Client: The target is a CAP domain-containing protein from Streptomycetaceae, possibly a single domain of it: MAPKASAAPASGAVAEVLALVNQERAAVGCPALTLNAKLTAAAQSHSQDMAAHADMSHTGSDGSDPGQRITRAGYTWSTYGENVAYGYSSPAAVMEGWMNSPGHKRNILDCSFKEIGIGYAQPNHYWTQDFGAAR

The starting binder is an antibody Fv: VH: QVQLVQSGAEVRKPGASVKVSCKASGDDFNKFTISWVRQAPGQGLEWMGGIDLGDGETNYAQAFQGRVTITANESTSTAYMELSSLRSEDTAIYYCARRAVKKPGFAYWGAGTLVTVSS VL: DIQMTQSPSTLSASIGDRVTITCRASEGINIFLAWYQQKPGKAPKLLIYKASNLDSGAPSRFSGSGSGTDFTLTISSLQPDDFATYYCQQLSLLPKTFGGGTKLEIK

Where does it sit?

Consultant: Mainly along the target's helix and loop from Ala52 to Asp62, with Tyr86 and Asn124 alongside. Structures and binding effects alike are computed, not measured. Numbering is sequential along each chain; binder residues carry VH or VL, and the rest are the target's.

Client: What about tyrosine in place of VH Asn30, arginine in place of VH Lys31, phenylalanine in place of VH Lys102 and leucine in place of VL Ser92?

Consultant: This candidate is predicted to weaken binding. Leucine cannot keep serine's side-chain hydrogen bond to Asn124, but with four substitutions and no reliable pose, the cause is uncertain.

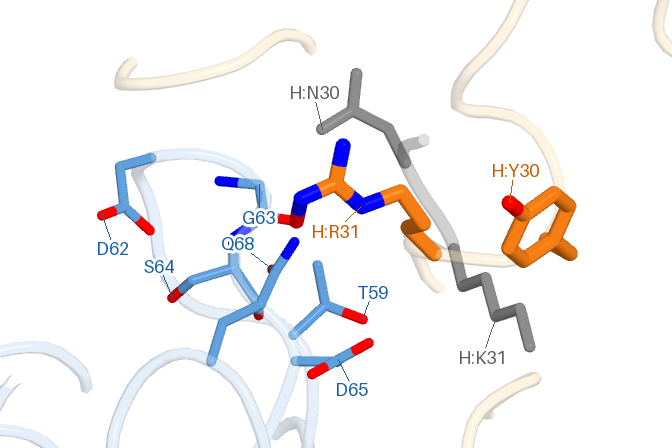
VH Arg31 and VH Tyr30 near Thr59, Asp62 and Gly63, with old side chains gray, new ones orange and target residues blue. Throughout, dashed lines are the polar contacts of just the one model drawn; only those that persist from model to model count as bonds in the text.

Client: And glycine in place of VL Leu94?

Consultant: Predicted binding weakens. Leucine rests against Tyr86 and hydrogen-bonds to it through the backbone. Glycine gives no dependable pose, probably because it removes that packing and loosens the loop.

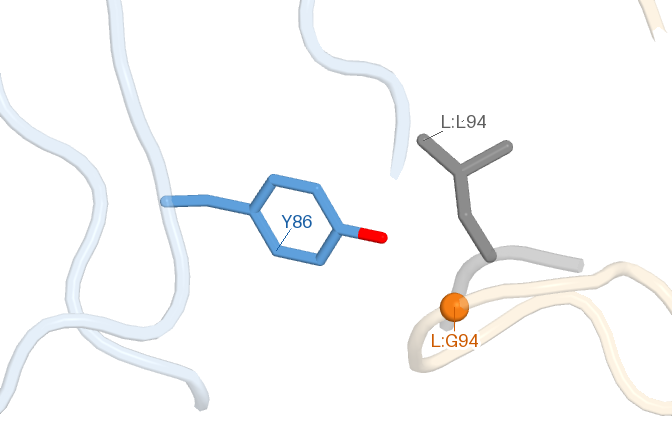
Glycine in place of VL Leu94, beside Tyr86.

Client: Lysine in place of VH Phe32, with serine in place of VH Arg99?

Consultant: They are predicted to weaken binding greatly, leaving the pose unresolved. Phenylalanine lies against Thr59, and arginine forms a salt bridge with target Asp55 that serine cannot make. Either loss could matter.

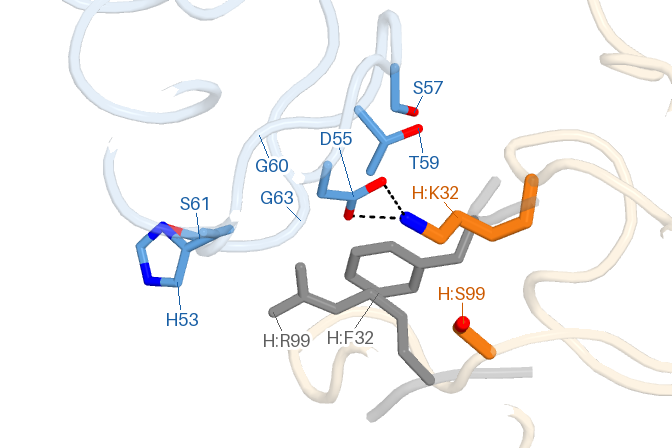
The VH Lys32 and VH Ser99 substitutions near target Asp55, Thr59 and Ser61.

Client: Leucine in place of VL Phe32 and tyrosine in place of VL Leu93?

Consultant: Expect much weaker binding. The original residues cover Ala52 to Ala54, and Tyr86 and Asn124, respectively. The new shapes may fit poorly, though no trustworthy pose shows how.

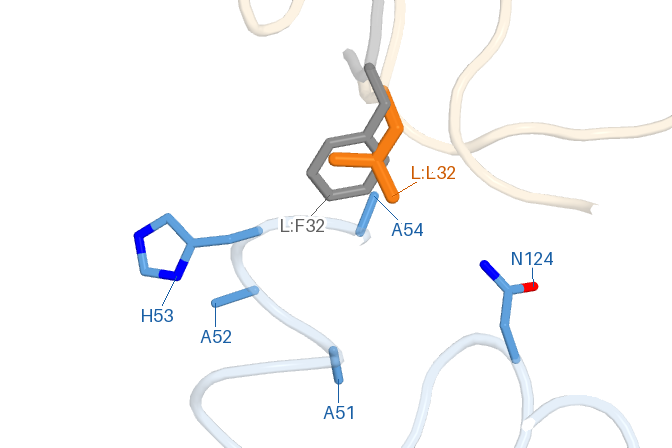
Leucine in place of VL Phe32, near Ala52, His53 and Ala54.

Client: Tryptophan in place of VH Gly54?

Consultant: It is predicted to strengthen binding greatly, and replaces the start as the running best. Glycine has no steady contact, whereas tryptophan lies against His58 and Pro66. Its broad ring plausibly fills unused space against their rings.

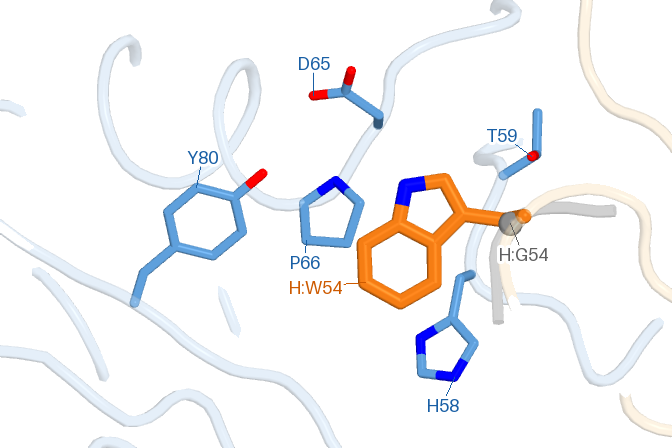
Tryptophan in place of VH Gly54, near His58 and Pro66.

Client: Leucine in place of VH Asp52 and glycine in place of VL Ser92?

Consultant: Modelled binding weakens sharply, with no settled pose. Aspartate only grazes Ser57 and His58 here, while serine hydrogen-bonds to Asn124. Neither replacement offers a polar side chain, which may be the cost.

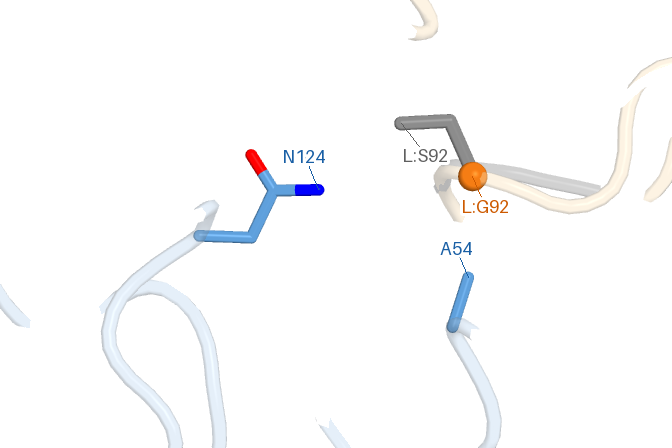
Glycine in place of VL Ser92, overlaid on the earlier pose near Asn124.

Client: Tyrosine in place of VH Lys102 and lysine in place of VL Leu93?

Consultant: The pair is predicted to strengthen binding, and both carry forward. Tyrosine keeps the backbone hydrogen bond with Ser61 and adds packing against Ser61 and Asp62. That may outweigh lysine merely brushing Tyr86, where leucine packs, but neither substitution is isolated.

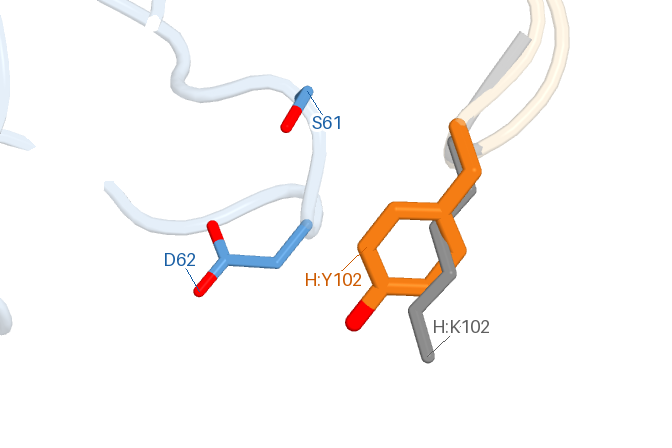
Tyrosine in place of VH Lys102, beside Ser61 and Asp62.

Client: Tyrosine in place of both VH Trp54 and VL Leu91, phenylalanine in place of VH Arg99 and glycine in place of VL Ser92?

Consultant: A large weakening is predicted, and the pose is uncertain. Leucine hardly reaches Ala54, but the candidate also gives up tryptophan's packing, arginine's salt bridge and serine's side-chain bond to Asn124.

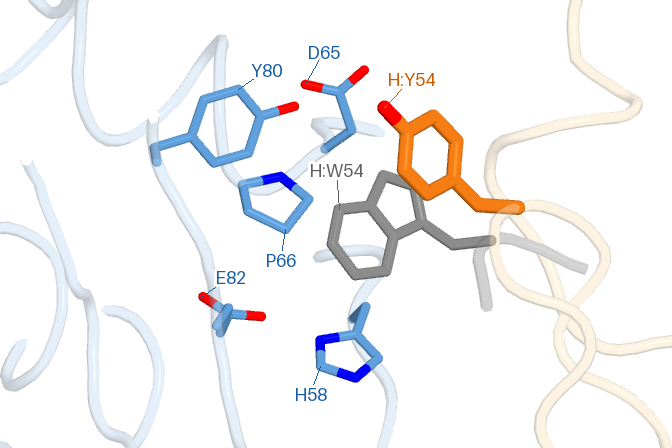
Tyrosine in place of VH Trp54, overlaid on the earlier pose near His58, Pro66 and Tyr80.

Client: Aspartate in place of VH Glu57, leucine in place of VH Val101, tryptophan in place of VL Lys50 and phenylalanine in place of VL Leu91?

Consultant: Together they are predicted to strengthen binding, and all join the running best. Phenylalanine packs against Ala54, which its predecessor only skims; the other three keep similar contacts. Elsewhere, VH Tyr102 gains a backbone hydrogen bond to His53, VL Phe32 trades Ala52 and His53 for Pro123, and VH Phe32 loses Gly63. The fit may be snugger, but no single substitution earns the credit.

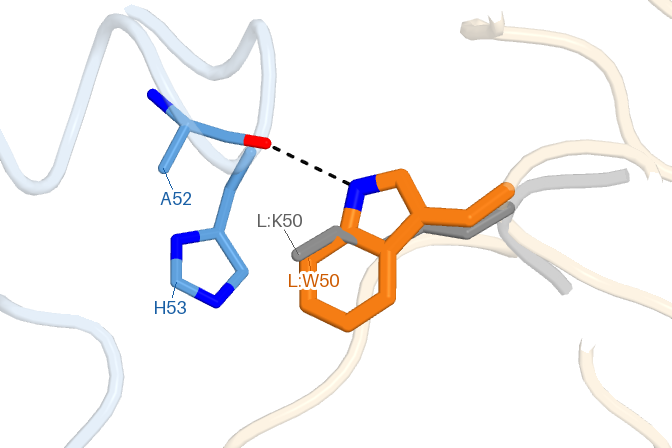
Tryptophan in place of VL Lys50, beside Ala52 and His53.

Client: Asparagine in place of VH Asp55 and valine in place of VL Phe32?

Consultant: These are predicted to weaken binding markedly. Asparagine keeps the hydrogen bond to His58 but not the packing; valine holds Ala54 but loses Pro123. VH Tyr102, VL Trp50 and VL Phe91 each lose a contact too, suggesting that the patch around His53 loosens.

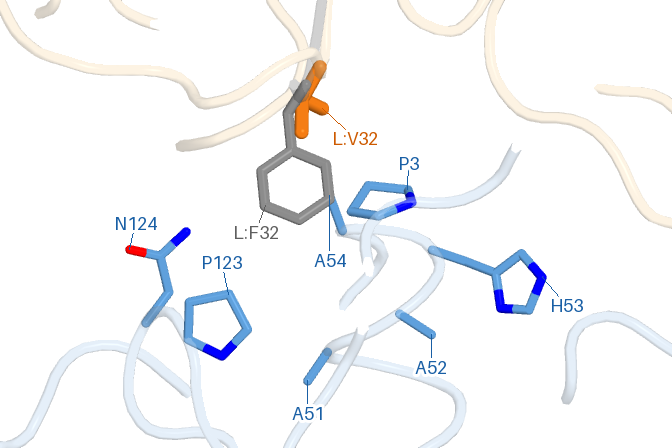
Valine in place of VL Phe32, near Ala54 and Pro123.

Client: Methionine in place of VL Phe91 and isoleucine in place of VL Leu94?

Consultant: Computed binding is far weaker, without a reliable pose. Both positions stay hydrophobic, so their packing against Ala54 and Tyr86, respectively, may depend on shape.

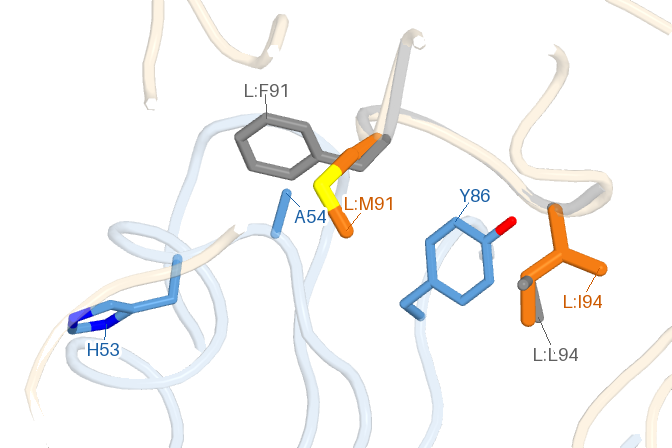
The VL Met91 and VL Ile94 substitutions, overlaid on the earlier pose near Ala54 and Tyr86.

Client: Serine alone in place of VL Phe91?

Consultant: That is predicted to weaken binding greatly. No clear pose emerges, but a small polar side chain probably cannot replace the ring against Ala54's methyl group.

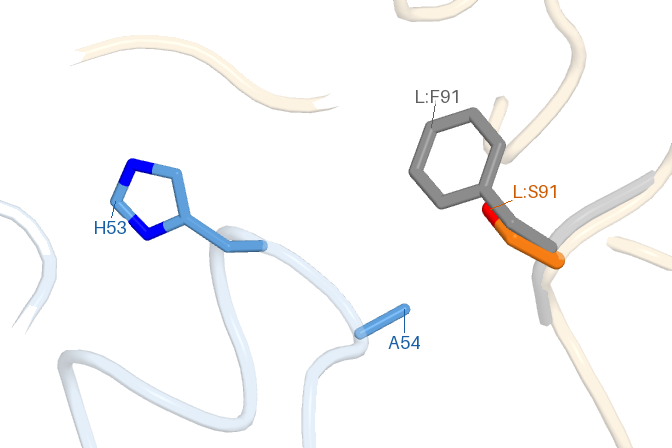
Serine in place of VL Phe91, overlaid on the earlier pose near His53 and Ala54.

Client: Serine in place of VH Asn30, lysine in place of VH Asp55, leucine in place of VH Arg99 and histidine in place of VH Tyr102?

Consultant: Predicted binding falls steeply. The charge beside His58 reverses, the salt bridge to target Asp55 becomes impossible, and the ring against Asp62 shrinks. With the pose unresolved, their shares are unknown.

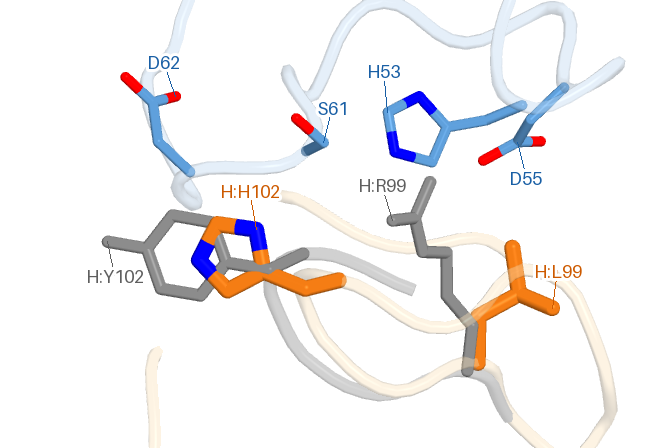
The VH His102 and VH Leu99 substitutions, overlaid on the earlier pose near target His53, Asp55 and Asp62.

Client: Glutamine in place of VH Asp52, asparagine in place of VH Leu101, tyrosine in place of VL Phe32 and arginine in place of VL Lys96?

Consultant: The prediction is much weaker binding, with no firm placement. The bond to His58's backbone, or packing against Asp62, Ala54 and Pro123, could suffer; the contacts don't say which.

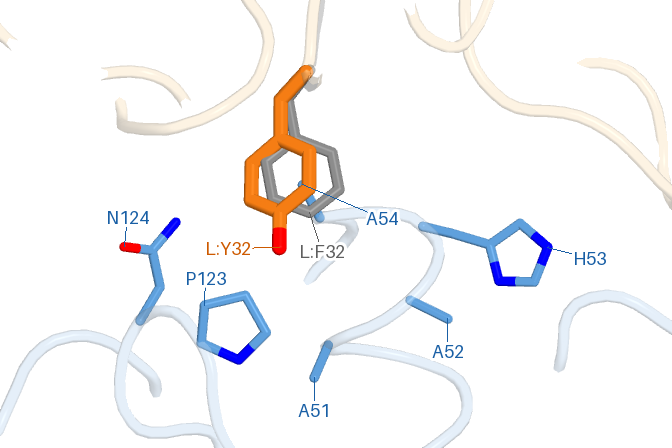
Tyrosine in place of VL Phe32, overlaid on the earlier pose near Ala54 and Pro123.

Client: Proline in place of VH Asn30, leucine in place of VH Asp52, asparagine in place of VH Trp54 and tyrosine in place of VH Asp55?

Consultant: This candidate is predicted to weaken binding severely, and lacks a dependable pose. It replaces the tryptophan and both aspartates around His58, probably dismantling packing and hydrogen bonds together.

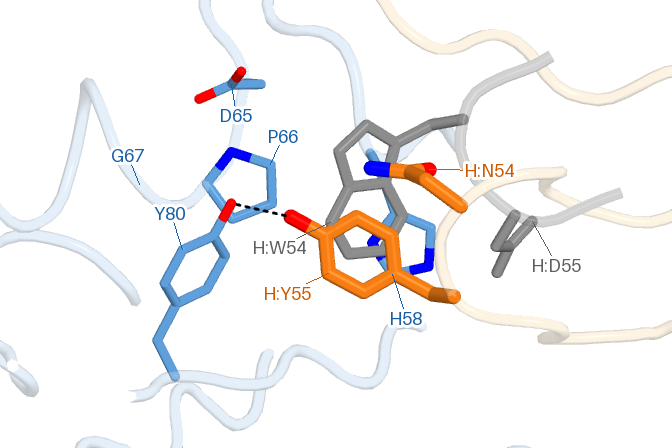
The VH Tyr55 and VH Asn54 substitutions near His58 and Pro66.

Client: Arginine in place of VH Asp52 and asparagine in place of VL Ser92?

Consultant: Binding is expected to weaken greatly. The originals hydrogen-bond to His58's backbone and Asn124, respectively. Larger side chains may spoil that geometry, though the pose is too uncertain to tell.

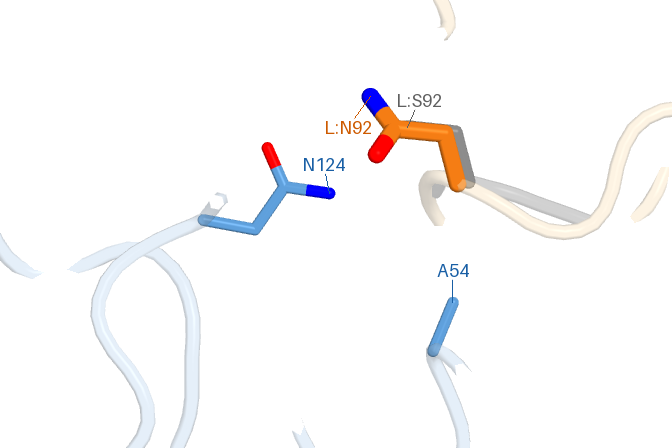
Asparagine in place of VL Ser92, overlaid on the earlier pose near Asn124.

Client: Glutamine in place of VH Asp57 and proline in place of VH Arg99?

Consultant: They are predicted to weaken binding sharply, with no convincing pose. Aspartate only brushes His104, so losing arginine's salt bridge and its packing against His53 and Ser61 seems the likelier cause. Proline may also distort the loop.

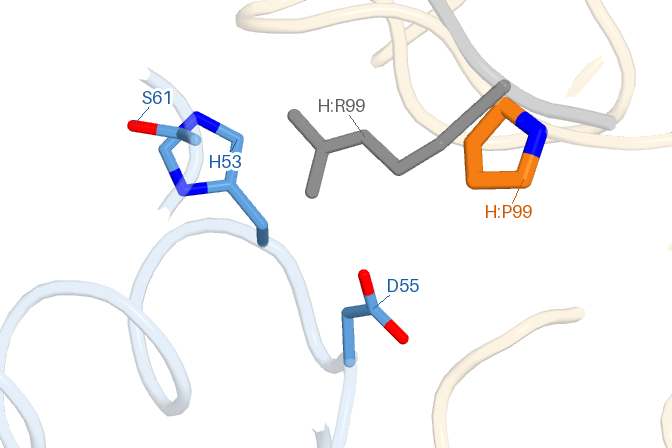
Proline in place of VH Arg99, overlaid on the earlier pose near target His53, Asp55 and Ser61.

Client: Which design is best overall?

Consultant: The one carrying VH Trp54, VH Asp57, VH Leu101, VH Tyr102, VL Trp50, VL Phe91 and VL Lys93. It has a confidently modelled interface and is predicted to bind far more strongly than the start: VH: QVQLVQSGAEVRKPGASVKVSCKASGDDFNKFTISWVRQAPGQGLEWMGGIDLWDGDTNYAQAFQGRVTITANESTSTAYMELSSLRSEDTAIYYCARRALYKPGFAYWGAGTLVTVSS VL: DIQMTQSPSTLSASIGDRVTITCRASEGINIFLAWYQQKPGKAPKLLIYWASNLDSGAPSRFSGSGSGTDFTLTISSLQPDDFATYYCQQFSKLPKTFGGGTKLEIK

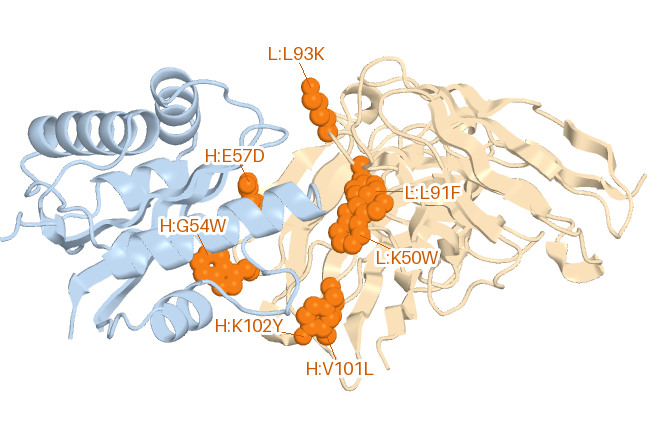
The final complex, target pale blue and binder pale orange, with side chains that differ from the start as orange spheres.

Client: So what does this target want?

Consultant: The predictions favor aromatic packing around a set of polar anchors. Single substitutions support tryptophan at VH 54 against His58 and Pro66, phenylalanine at VL 91 against Ala54, and leucine at VL 94 against Tyr86. VH Tyr102, VL Trp50 and VL Phe32 add rings along the helix and loop, though their evidence comes from combined changes.

The same caution applies to the anchors: positive VH Arg99 opposite target Asp55, short hydrogen-bonding VH Asp52 and VH Asp55 at His58, and small VL Ser92 at Asn124. Every candidate altering one has weaker predicted binding. The predictions favor keeping them, and avoiding smaller side chains where the binder covers His58, Ala54 and Tyr86.